# A minibinder against RNA polymerase sigma factor SigV

## The starting design and how it sits

The target is SigV from Eubacteriales, and the binder has 66 residues.

Target sequence: MIENIAMKKIKLFNKKQQKYTENELITKAQSGCDESFEKLINTYKEYLYKTAFLYVKNEHDALDIYQETVYKAYINISKLRNVNYFKTWITKILINNVNMKNRHYKKFQDEQVEDYIGEIAYSNIEENIDLYDAIDSLEEKYKTPVILQYFHDLSISQIAEIMDSNENTVKSYIRRAKKKLYDILKEEK

Starting design: DDDDDEAFKEVLASVMRRMTRRFLASGRASPEQREIFEEALRDNPGDVPFWSSPKFISLFEFLTLP

Backbone model:
Amino acid sequence: MIENIAMKKIKLFNKKQQKYTENELITKAQSGCDESFEKLINTYKEYLYKTAFLYVKNEHDALDIYQETVYKAYINISKLRNVNYFKTWITKILINNVNMKNRHYKKFQDEQVEDYIGEIAYSNIEENIDLYDAIDSLEEKYKTPVILQYFHDLSISQIAEIMDSNENTVKSYIRRAKKKLYDILKEEK
Amino acid sequence: DDDDDEAFKEVLASVMRRMTRRFLASGRASPEQREIFEEALRDNPGDVPFWSSPKFISLFEFLTLP
């Protein structure tokens, strides 16, 4: 789809209107309106699914993480104190679900890790390593802030809230992650 | 540091341009996606801020991931 300047202005205006309507849907969902909750989740469906997919790289697991996230949001939305933070709040639920699945997967892999890592490293190395492969190679504490900053354009403050950390720690993780990514991506042959 | 950040952005921009060209060459691009990415390549040659921006990277992810 080609977007021109006029279409960008229309998208910006519609985004502002969506924010006002979204807060109304959140408030109604907090009061028990299931229709409002369903409408609210539908606006986040693609965002949540694609975020999960960036971590797990398969549709079945991404769908499972998405569905668990929707369930947990449903049972806990009445606890959201500031509706303006809904995106950060539901993203935090998603990331926690991803982290629990990755800890489970990593635990099963501990005895196979050396063999599996060797095969993945060789099979995923291309002449020109892409961004997704480089991010996948990072430790989780570096992977999450990079994904949230670069794929979802979240602020340091929002990332810190999601990670239950402070802004200085997040900045440090991002700096270290960028250095690791630079070393991986600068490989040229 | 600003120097380290600039070097990272240059590499990231190079990678994103390469990934965009690879996507176009793959035959998977819809006519609309092809127009968007061909315009990006035509209008932003060597534009490190554009290719390394979160806004472009998130657009690329939105349009190209399943």

Structures and outcomes alike are computed, so the effect of each substitution is inferred from a prediction and never measured.

Binder helix 1 lays F8, V11, L12, V15 and M19 along a largely hydrophobic target surface that includes L131, Y132, Y150, Y182 and L185. Binder helix 4 and the tail after it cover target K50, F53, L54, Y150 and F151. Each mutant is made from, and compared with, the working design, meaning the best so far.

## Helix 1 and the opposite face of the contact

The first mutant combines V15R and F60Y. Binder V15 rests on target D130, L131 and L185, and binder F60 on target Y132. The pair is predicted to weaken binding greatly. No reliable pose emerges, perhaps because a long, charged arginine fits poorly against the leucines, though the added hydroxyl at 60 could also contribute.

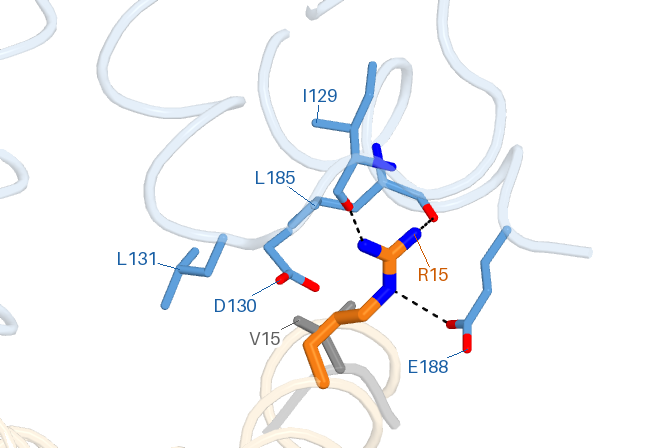
V15R near target D130, L131 and L185, with the old side chain gray, the new one orange and target residues blue. Only one of the repeated predictions is pictured each time, with dashes for its possible hydrogen bonds; the discussion ignores those that don't recur across predictions.

Next come V11I and R18L. V11 lies against target Y182, L185 and K186, while R18 touches target N128 and hydrogen-bonds to the I129 backbone. Computed binding drops sharply. The binder's placement becomes uncertain. Leucine cannot make arginine's side-chain hydrogen bond, and isoleucine may crowd its site.

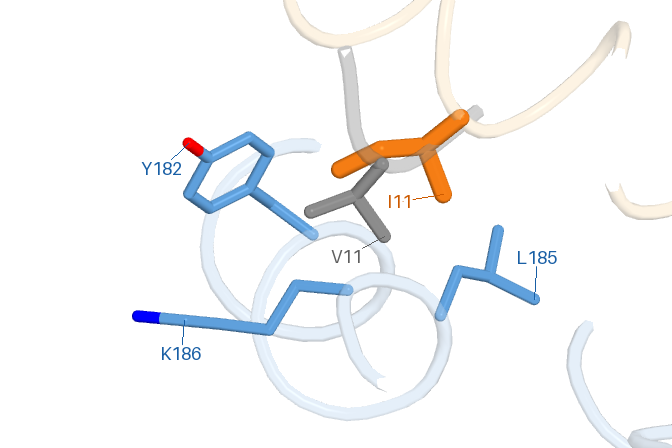
V11I beside target Y182, L185 and K186.

D1E, P54I and P66Q arrive together. D1 grazes target R175, P54 sits on target Y150 and D153, and P66 leans on target F53. This mutant comes out behind in the prediction. E1 and I54 keep the same neighbours, but Q66 leaves F53 and only brushes target E46 and K50. Binder R22 loses its hydrogen bond to target N128, K55 its salt bridge to D153, and S58 its contact with F151. The rigid prolines may help position helix 4 and the tail.

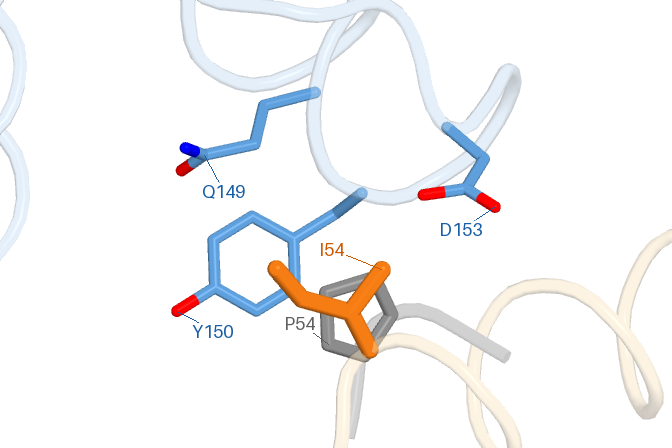
P54I with target Q149, Y150 and D153.

V15F and M19K replace neighbours on helix 1. Both old residues touch target D130 and L131, with V15 also reaching L185 and M19 reaching Y132. The modelled interaction gets much weaker. There is no dependable pose to inspect, but a bulky ring at 15 and a partly buried charge at 19 are both plausible causes.

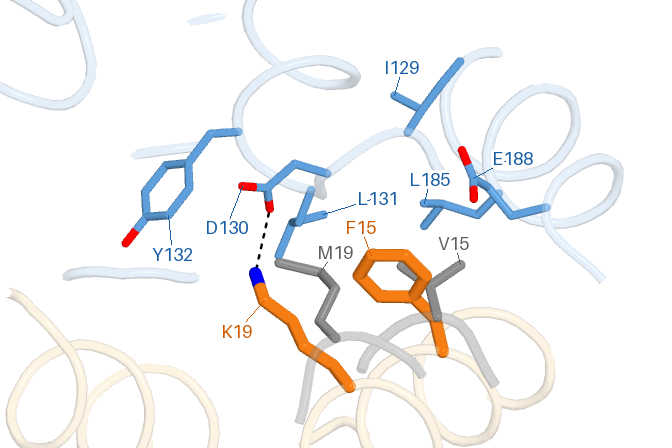
V15F and M19K among target D130, L131, Y132 and L185.

## The rim and helix 4

Another mutant carries M16Y, E39I and K55D. M16 and E39 just skim target L131 and I2 respectively, and K55 forms a salt bridge with target D153. Predicted binding falls steeply. The model finds no convincing arrangement. Aspartate at 55 may repel D153, although its effect cannot be separated from the other two.

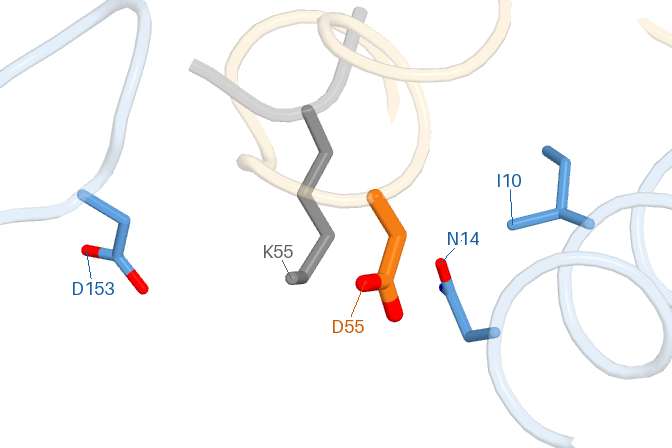
K55D with target I10, N14 and D153.

E35A is paired with I57F. E35, on helix 2, has no consistent target contact, whereas I57 nestles against target Y150 and F151. The modelled interaction weakens. A35 also stays clear of the target, and F57 retains only F151. Binder E61 gains target K50, but R18 loses its hydrogen bond, and P54 and K55 both let go of target D153. The larger ring probably nudges helix 4 out of place.

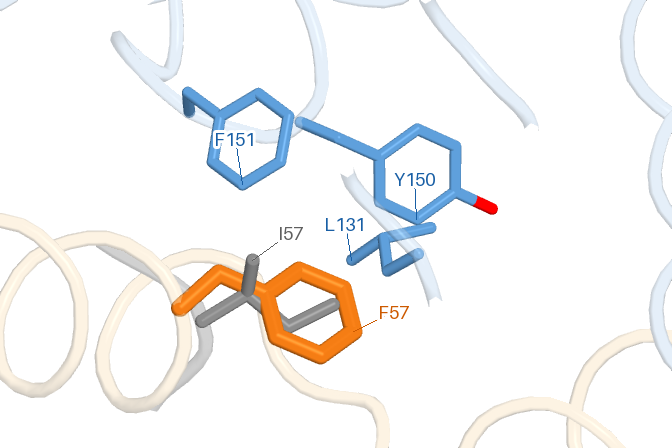
I57F beside target L131, Y150 and F151.

## The length of helix 1 and the tail

F8R, I36D and L65N span the binder. F8 sits among target Y150, K178, L181 and Y182, and I36 makes no lasting target contact. L65 touches target L54 and Y132, with a backbone hydrogen bond to K50. The mutant comes out far behind in the prediction, with no trustworthy pose. Polar replacements likely spoil the hydrophobic packing at 8 and 65, and D36 might disturb the binder's own fold.

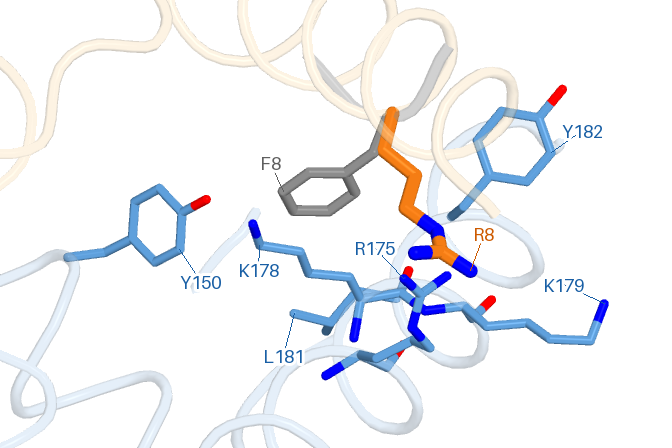
F8R, laid onto the earlier design's pose, near target Y150, K178, L181 and Y182.

The next combination is V15T, E35A and F62M. V15 contacts target D130, L131 and L185, E35 is away from the interface, and F62 hydrogen-bonds to target K50 through its backbone. Together they are predicted to strengthen binding, and all three enter the working design.

T15 keeps D130 and L131 but not L185, A35 remains out of contact, and M62 lies against target E46. In the tail, L65 gains target F53 and P66 gains E59. Meanwhile K55 loses its salt bridge, I57 loses Y150 and S58 loses F151. Threonine is about the size of valine, and its hydroxyl may suit the polar edge by D130, while flexible methionine may let the tail settle. No substitution can be credited alone.

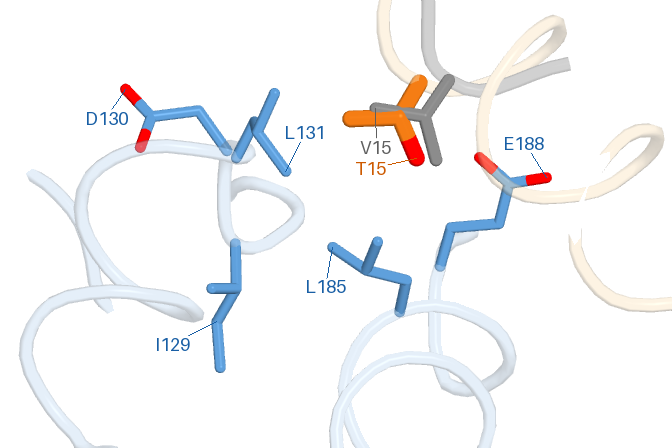
V15T near target D130, L131 and L185.

F8E, M19N and M62K take away F8 from the cluster around target Y150 and Y182, M19 from target D130, L131 and Y132, and M62 from target E46. Computed binding goes down heavily. The pose is unresolved, and the likely cause is the exchange of so much hydrophobic surface for groups that prefer water.

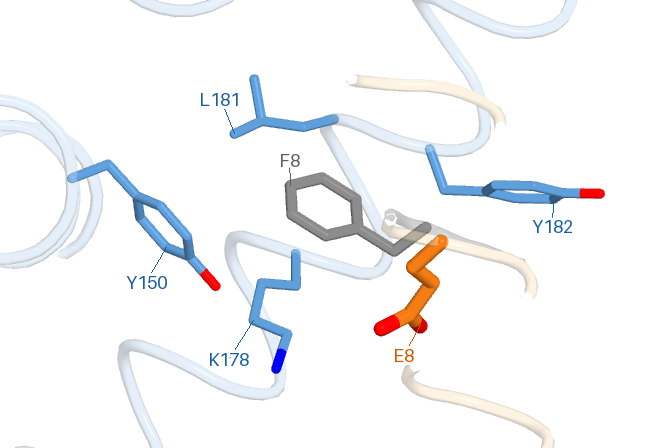
F8E, laid onto the earlier design's pose, with target Y150, K178, L181 and Y182.

R18T comes with P66A. In the working design, R18 touches target N128, hydrogen-bonds to the I129 backbone and forms a salt bridge with E188, while P66 rests on target F53 and E59. The pair is predicted to weaken binding. Neither new residue holds a steady contact, and the pose shifts. Binder R22 moves against target N128, but E61 loses L54 and L65 loses F53. Both replacements seem too small to reach the old partners.

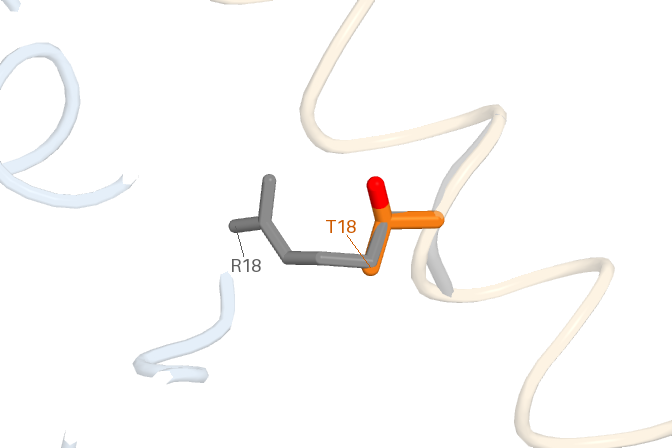
R18T, with the old binder laid onto the new pose and no target residue close enough to draw.

F8E is tried again, now with V11K. Both old residues touch target Y182, with F8 also on Y150, K178 and L181, and V11 on L185 and K186. The modelled interaction becomes far weaker. No credible pose remains, presumably because charges are costly to bury here, even with target K178 nearby to pair with glutamate.

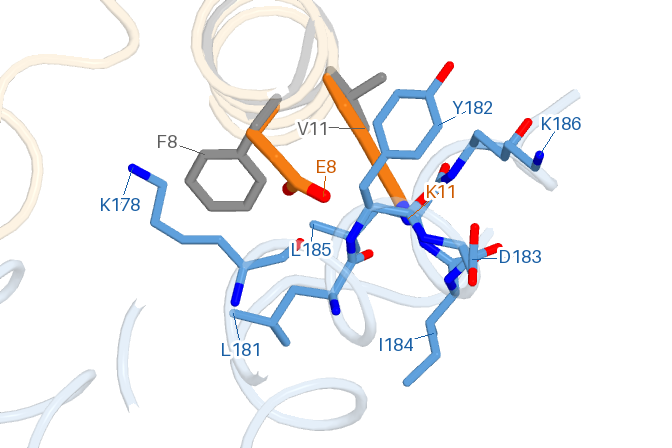
F8E and V11K, laid onto the earlier design's pose, near target K178, L181, Y182, L185 and K186.

V11I and T15L enlarge the residue on target Y182, L185 and K186 and the residue on target D130 and L131. The prediction puts this mutant far behind. I11 keeps its partners, and L15 trades D130 for L185. Binder K55 and I57 regain D153 and Y150, but M16 loses its packing on L131, and R18 loses both its hydrogen bond and its packing on E188. Extra bulk may lever this part of helix 1 away from the target.

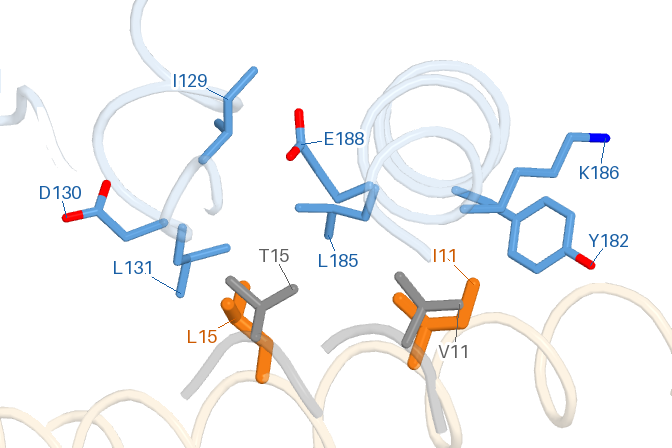
T15L and V11I with target D130, L131, Y182, L185 and E188.

A7K, L12F and M19F also add bulk to helix 1. A7 touches target Y182, L12 touches L131, and M19 spans D130, L131 and Y132. Predicted binding declines drastically. Without a reliable pose the cause is uncertain, but crowding is plausible, since rigid rings adapt less easily than the chains they replace.

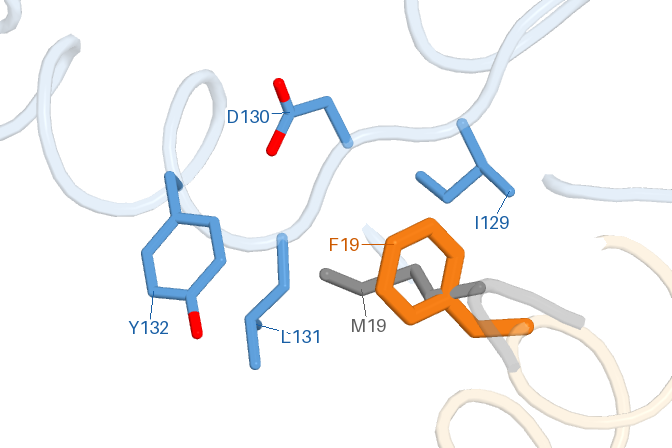
M19F beside target D130, L131 and Y132.

## Helix 4 and the outlying loops

N44Y accompanies E61M. N44 is in a loop without regular target contact, and E61 lies against target K50, L54 and F151. Computed binding goes up, and the working design takes both substitutions. Y44 makes no steady contact either, and M61 keeps the same partners. The pose shifts, with L65 gaining target L54 and M16 leaving L131. Methionine probably suits L54, F151 and the hydrocarbon stem of K50 better than a carboxylate does, though an indirect effect of Y44 is possible.

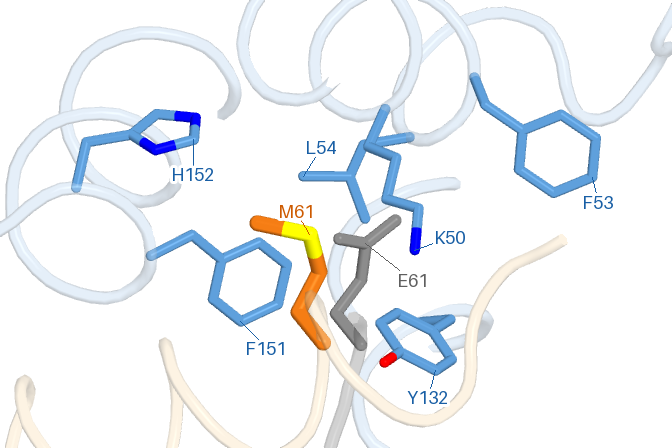
E61M among target K50, L54 and F151.

D5E and S58G alter a salt bridge to target K178 and a serine that touches target F151 and hydrogen-bonds to its backbone. Predicted binding is essentially unchanged, so the working design stays as it is. E5 preserves the bridge, G58 only skims target Y150 and F151, and M61 loses K50. The serine's contacts may contribute little, unless the longer acid compensates.

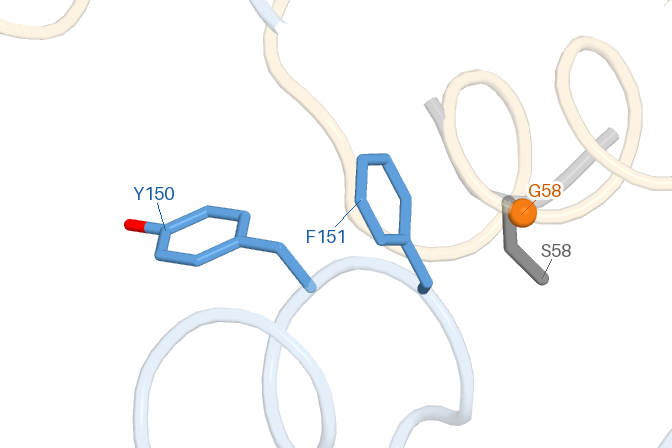
S58G next to target Y150 and F151.

## The whole interface

The best design carries V15T, E35A, N44Y, E61M and F62M. It comes out far ahead of the start in the prediction, with a confidently modelled interface.

Final design: DDDDDEAFKEVLASTMRRMTRRFLASGRASPEQRAIFEEALRDYPGDVPFWSSPKFISLFMMLTLP

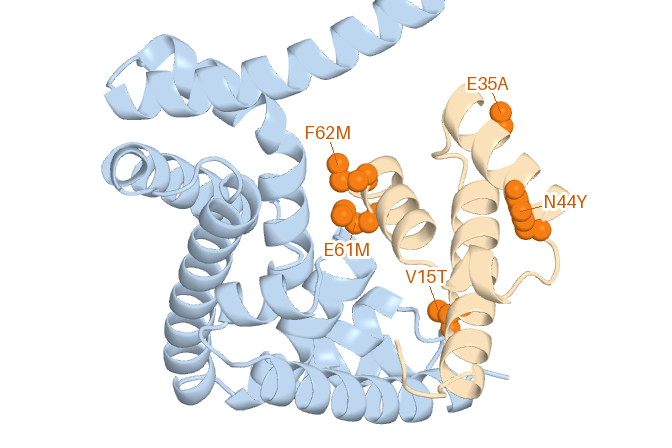
The final complex, with the target pale blue, the binder pale orange and side chains that differ from the start as orange spheres.

Because substitutions always come in groups, preferences at single positions are inferences. On binder helix 1, the predictions favor an aromatic F8 among target Y150, L181 and Y182, compact residues at 7, 11 and 15, and aliphatic L12 and M19 over target L131. Threonine fits at 15, and R18 supplies the reach to hydrogen-bond with the target I129 backbone.

On helix 4 and the tail, they favor P54 and I57 against target Y150, methionines at 61 and 62, and L65 and P66 over target F53. Either acid appears acceptable at 5, and the K55 salt bridge seems dispensable. The main things to avoid are charge at 8, 11, 15 or 19, extra bulk along helix 1 or at 57, and the loss of R18 or the prolines at 54 and 66.